# Mutating a nanobody against ThiS

The target is the sulfur carrier protein ThiS from Vibrio: MSDTEIRFNDKPLVLEKPTSVEQLVKEQELPETGFAIALNNKVLPRSKWADKQLEHGDSVNLFRAIAGG

The starting nanobody, numbered sequentially along its chain: QVQLVESGGGLVQAGDSLTLSCAASGRTSIIKTMGWFRQHPGKEREFVASIYLSIGVRYYADSVKGRFTISRDDVKNMVYLQMNSLKPEDTAVYYCAASLRGPLSDKAEDYDYWGQGTQVTVSS

This is the structural model for those sequences.
Amino acid sequence: MSDTEIRFNDKPLVLEKPTSVEQLVKEQELPETGFAIALNNKVLPRSKWADKQLEHGDSVNLFRAIAGG
Amino acid sequence: QVQLVESGGGLVQAGDSLTLSCAASGRTSIIKTMGWFRQHPGKEREFVASIYLSIGVRYYADSVKGRFTISRDDVKNMVYLQMNSLKPEDTAVYYCAASLRGPLSDKAEDYDYWGQGTQVTVSS
Repeated sequence: MSDTEIRFNDKPLVLEKPTSVEQLVKEQELPETGFAIALNNKVLPRSKWADKQLEHGDSVNLFRAIAGG
Repeated sequence: QVQLVESGGGLVQAGDSLTLSCAASGRTSIIKTMGWFRQHPGKEREFVASIYLSIGVRYYADSVKGRFTISRDDVKNMVYLQMNSLKPEDTAVYYCAASLRGPLSDKAEDYDYWGQGTQVTVSS
């Protein structure tokens, strides 16, 4: 129940409560722009970060994006 | 300034449980993450566990995962380390640490404030 585990840049993280991609990324203190997120090897558009809830086994990878968005 | 004070250490037998506490005081609102490290005799400090205070995301060293749980109480400015199934190799001085930066870290140099340490001794 309380043991949702994900990988963030291959680091195994345990989530205490339902957590969106936006919430996790916000805590990483990244620049406002220039980064993209892949969720399970597929780019997740920034417009969907707030609505995407992390699930057990999810793999989140951060990478630099140009003109990104 | 932030001050950290650990408590709850002691002598226990293998297989026992023990809970460590870390009380934070001072400008605690600037703290982003807190963690536990431990130092075995003659060794450098090693990472045990860390937690984002804002959203409760936790990270554990492989050697303790499944046996130890980090948690917090934001109202009391407390962080806890619940240690179950203790082994003699868990014997160490345990330190509470706090970081003003966002990313969870397993490196001691990323932590800005440290407690005095509390001894945990696990006899076989």

Every structure and binding outcome here is predicted, and none has been measured.

## Trial 1: Y52→H

Problem: What happens when the starting binder, our first reference, takes Y52→H in CDR2?

Solution: It outperforms in silico and becomes the reference. Tyrosine lay against target E27 and hydrogen-bonded to Q28; histidine both touches and bonds to E27. Binder S54 loses its own E27 bond, while I55 reaches target L24. A smaller polar side chain may fit better here.

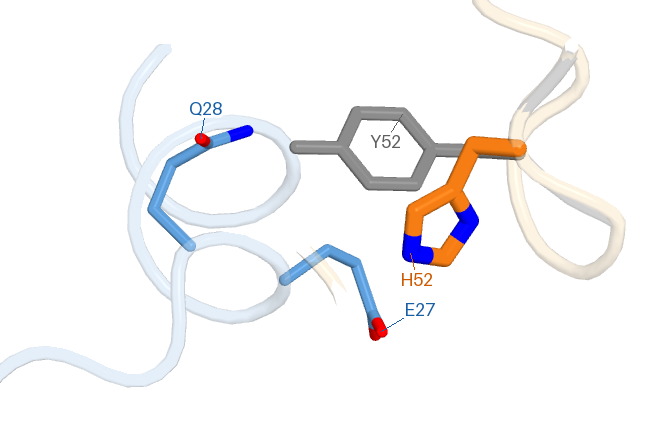
Y52→H beside target E27 and Q28, with the old side chain gray, the new one orange and target residues blue. The close-ups each come from a single predicted structure, whose polar contacts are dashed; the text counts only contacts that most of the models share.

## Trial 2: K32→R

Problem: Does K32→R, keeping a positive charge in CDR1, make a difference?

Solution: The variant ties in silico, so K32 stays. Lysine's salt bridge with target E29 gives way to arginine grazing E27, suggesting that this bridge alone is not decisive.

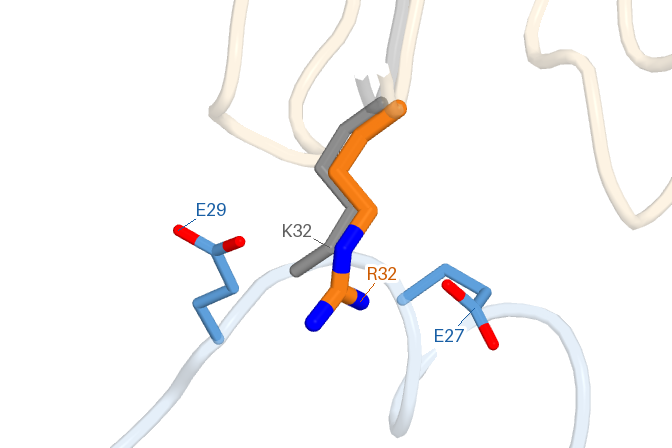
K32→R with target E27 and E29.

## Trial 3: I31→L and H52→N

Problem: How does I31→L in CDR1 fare alongside H52→N in CDR2?

Solution: The pair outperforms in silico, giving a new reference. Asparagine keeps histidine's contacts with target E27, and binder S54 regains its hydrogen bond there, though I55 leaves target L24. Neither residue at 31 steadily touches the target. The restored bond may help, but neither mutation can be credited alone.

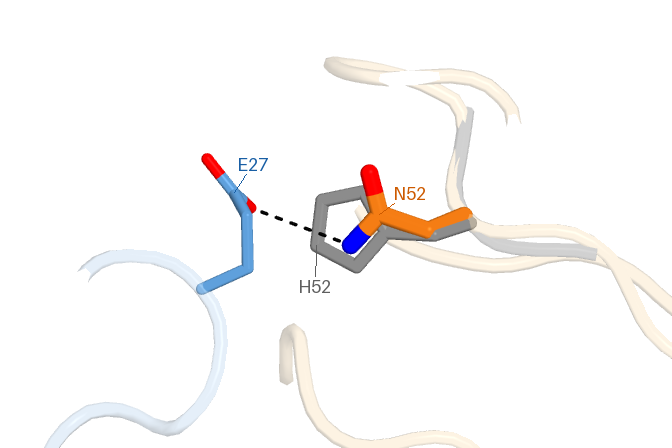
H52→N with target E27.

## Trial 4: R58→K, G102→A and P103→L

Problem: What follows from R58→K in CDR2, with G102→A and P103→L in CDR3?

Solution: This combination underperforms in silico and is dropped. K58 keeps the backbone hydrogen bond to target V14 but loses arginine's packing against it. A102 adds contact with target E27 and E29, while L103 retains only Q28 of proline's partners, Q28 and E29. Binder K32 also loses its salt bridge. These losses may together outweigh the gain.

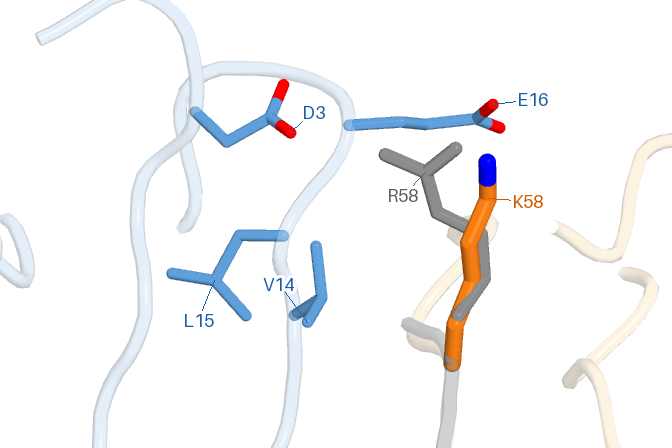
R58→K with target D3, V14, L15 and E16.

## Trial 5: V57→P and L104→I

Problem: What do V57→P in CDR2 and L104→I in CDR3 do together?

Solution: They underperform by a wide margin in silico and are discarded. Valine covered target L13 and L15, whereas proline reaches only L15. Leucine's backbone hydrogen bond to target K11 disappears, and isoleucine merely brushes L13. Either loss could loosen the hold on this strand.

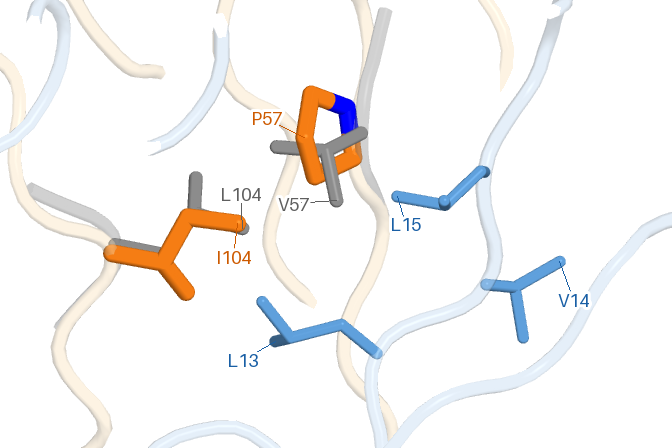
V57→P and L104→I with target L13, V14 and L15.

## Trial 6: D106→E

Problem: Does lengthening a CDR3 acid with D106→E matter?

Solution: In silico it matches the reference, which stands. Neither acid makes lasting contact with the target, probably explaining the indifference.

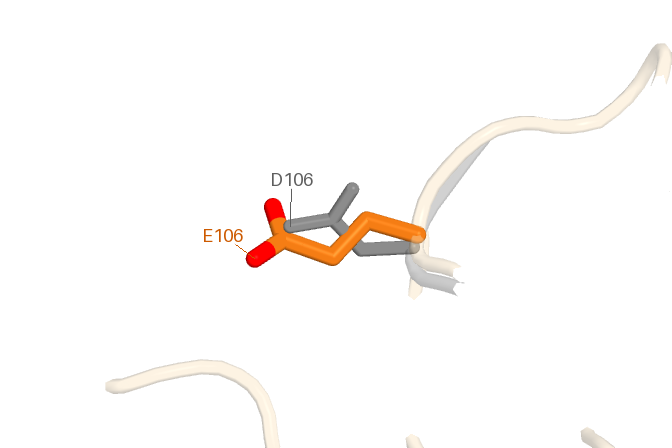
D106→E, with no target residue near enough to draw.

## Trial 7: L104→W

Problem: How does the larger aromatic side chain of L104→W fare in CDR3?

Solution: It heavily underperforms in silico, so leucine remains. Tryptophan nestles against target F8, L13, L24 and Q28, but the backbone hydrogen bond to K11 is gone. The bulky ring may displace the loop, costing more than its hydrophobic contacts return.

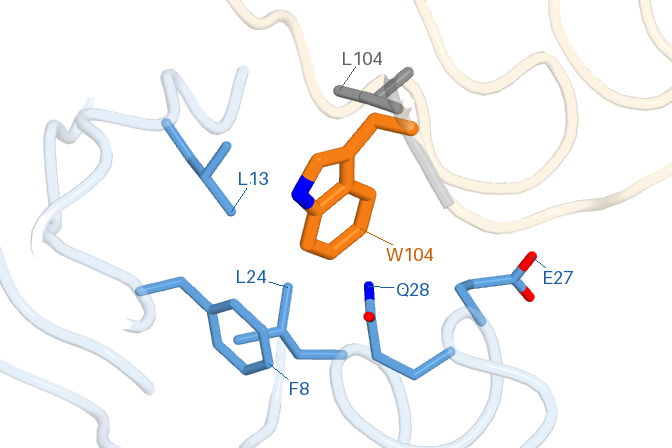
L104→W with target F8, L13, L24, E27 and Q28.

## Trial 8: R58→A and G102→F

Problem: Suppose R58→A shrinks a CDR2 residue while G102→F enlarges one in CDR3. What then?

Solution: The pair underperforms badly in silico and is set aside. No reliable pose emerges, so the new contacts are unknown. Alanine may offer target V14 less than arginine did, or phenylalanine may crowd the spot where glycine bonded to E29.

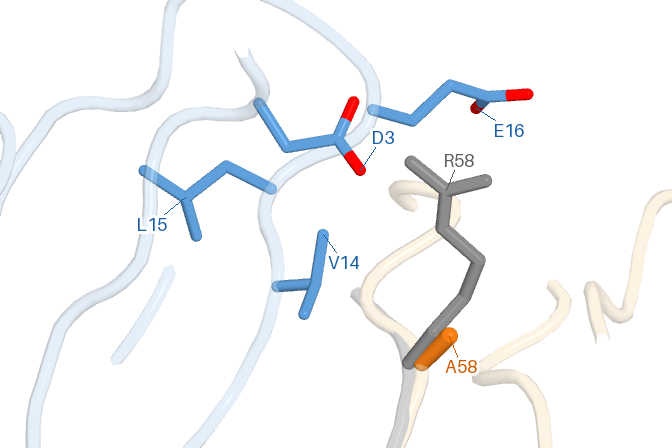
R58→A overlaid on the reference pose, with target D3, V14, L15 and E16.

## Trial 9: P103→L and L104→I

Problem: What comes of combining the CDR3 neighbours P103→L and L104→I?

Solution: In silico they underperform, and neither is kept. L103 forms a backbone hydrogen bond with target E27 and I104 one with Q28, but the old bond from 104 to K11 vanishes. Target E29 loses its bonds to binder K32 and G102, though R101 now touches it. The loop seems to settle into a less favorable arrangement.

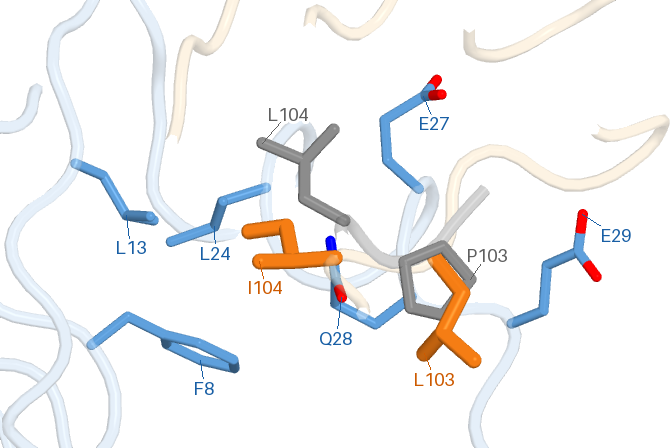
P103→L and L104→I with target F8, L13, L24 and E27 to E29.

## Trial 10: V57→R, R58→F and L104→T

Problem: How does the binder respond to V57→R and R58→F in CDR2, plus L104→T in CDR3?

Solution: It underperforms sharply in silico, leaving the reference unchanged. The original residues held target K11 and L13 to L15; the variant has no dependable pose. A charge facing the hydrophobic L13 and L15 is one suspect among the three mutations.

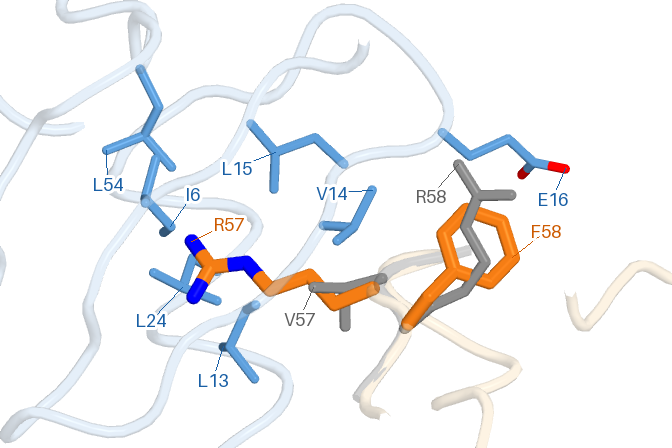
V57→R and R58→F overlaid on the reference pose, near target L13 to E16.

## Trial 11: Y59→K

Problem: What does Y59→K, trading a CDR2 ring for a charge, do?

Solution: This mutation alone underperforms severely in silico and is rejected. Tyrosine lay across target K11, P12 and L13; with lysine, the pose is uncertain. Lysine lacks that flat surface and may also repel K11.

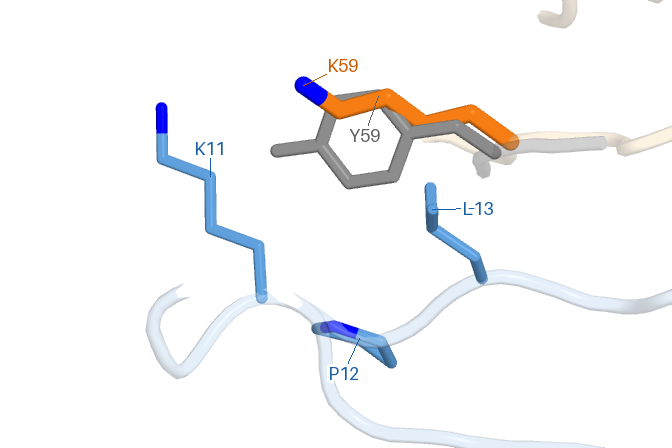
Y59→K with target K11, P12 and L13.

## Trial 12: R58→L, Y59→W and P103→V

Problem: Where do R58→L and Y59→W in CDR2, with P103→V in CDR3, leave the design?

Solution: It underperforms in silico, so the reference holds. All three positions keep their target partners, and binder G56 gains a backbone hydrogen bond to target E16. At target E29, binder K32's salt bridge is lost and R101 moves in. Since losing that bridge cost nothing evident in trial 2, the contacts leave this result unexplained.

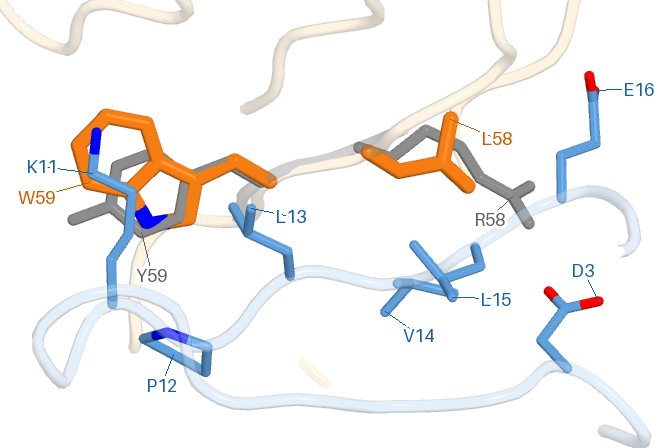
R58→L and Y59→W with target D3 and K11 to E16.

## Trial 13: G102→R

Problem: What is the effect of G102→R by itself in CDR3?

Solution: Arginine greatly underperforms glycine in silico and is not adopted. It keeps the backbone hydrogen bond to target E29 and rests against E27 and E29, yet forms no salt bridge. Binder L104 exchanges its bond to target K11 for contact with L13, suggesting that a side chain at 102 shifts the loop.

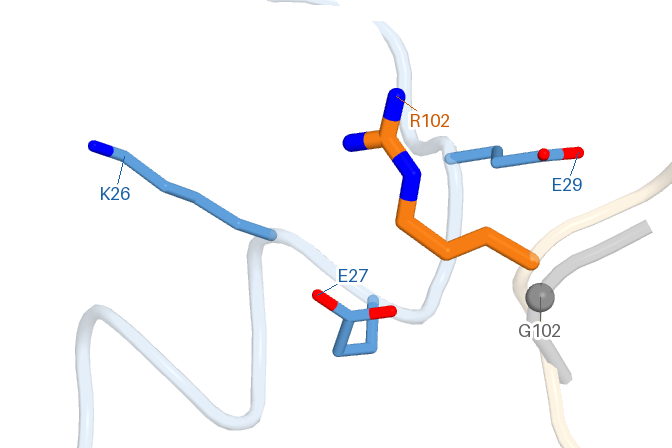
G102→R with target K26, E27 and E29.

## Trial 14: R58→E

Problem: How does the CDR2 charge reversal R58→E turn out?

Solution: It underperforms markedly in silico, and arginine stays. The contacts with target V14 give way to no trustworthy pose. The nearby target acids D3 and E16 plausibly repel glutamate.

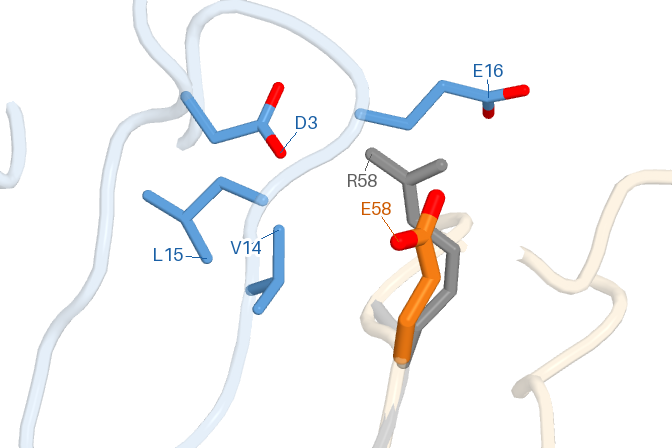
R58→E overlaid on the reference pose, with target D3, V14, L15 and E16.

## Trial 15: S54→R, R58→I and D112→A

Problem: What results from S54→R and R58→I in CDR2, with D112→A in CDR3?

Solution: The trio outperforms in silico and becomes the reference. R54 replaces serine's hydrogen bond to target E27 with a salt bridge and packing. I58 preserves both the backbone bond and the packing at target V14, so a positive charge is not required there. Binder G56 gains a backbone bond to target E16, while 112 still has no steady contact. Better charge pairing may contribute, but no mutation is isolated.

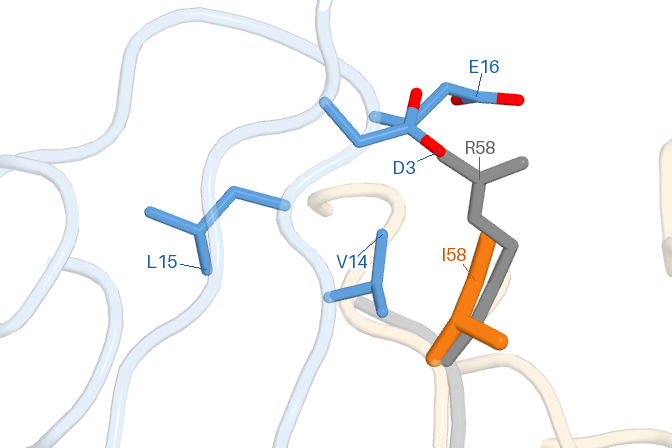
R58→I with target D3, V14, L15 and E16.

## Trial 16: I55→F and G102→R

Problem: How does this reference take I55→F in CDR2 together with G102→R in CDR3?

Solution: The variant underperforms drastically in silico and is abandoned. Isoleucine sat against target Q23 and E27, and glycine bonded to E29; now no convincing pose appears. G102→R already hurt alone, so phenylalanine's share is unknown.

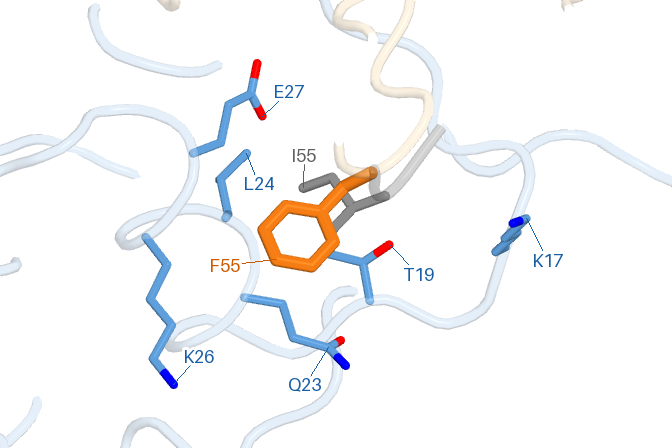
I55→F with target Q23, L24, K26 and E27.

## The resulting design

The best design comes from trial 15. It carries I31→L, Y52→N, S54→R, R58→I and D112→A, has a confidently predicted interface, and far outperforms the start in silico.

Its sequence: QVQLVESGGGLVQAGDSLTLSCAASGRTSILKTMGWFRQHPGKEREFVASINLRIGVIYYADSVKGRFTISRDDVKNMVYLQMNSLKPEDTAVYYCAASLRGPLSDKAEDYAYWGQGTQVTVSS

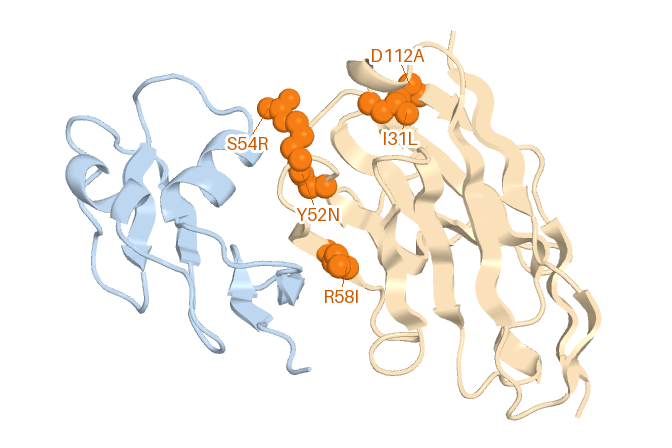
The final complex, with the target pale blue, the binder pale orange and side chains differing from the start as orange spheres.

## What this target wants

Along the target strand from K11 to L15, the predictions favor hydrophobic V57, aromatic Y59, and a residue at binder position 58 that packs against target V14 while pairing with its backbone. Binder Y60 also touches V14, and framework K65 and R72 form salt bridges with target E5 and E16.

Target E27 is best served in these models by a compact polar residue at binder position 52 and arginine at 54, with I55 alongside. Target E29 pairs with binder K32 and R101. In CDR3, the predictions favor keeping G102, P103 and L104, whose backbone bonds reach target E29 and K11; every variant altering this stretch underperforms in silico.

They disfavor an acid at binder position 58, lysine at 59, and bulky replacements at 102 or 104, even when those add contacts.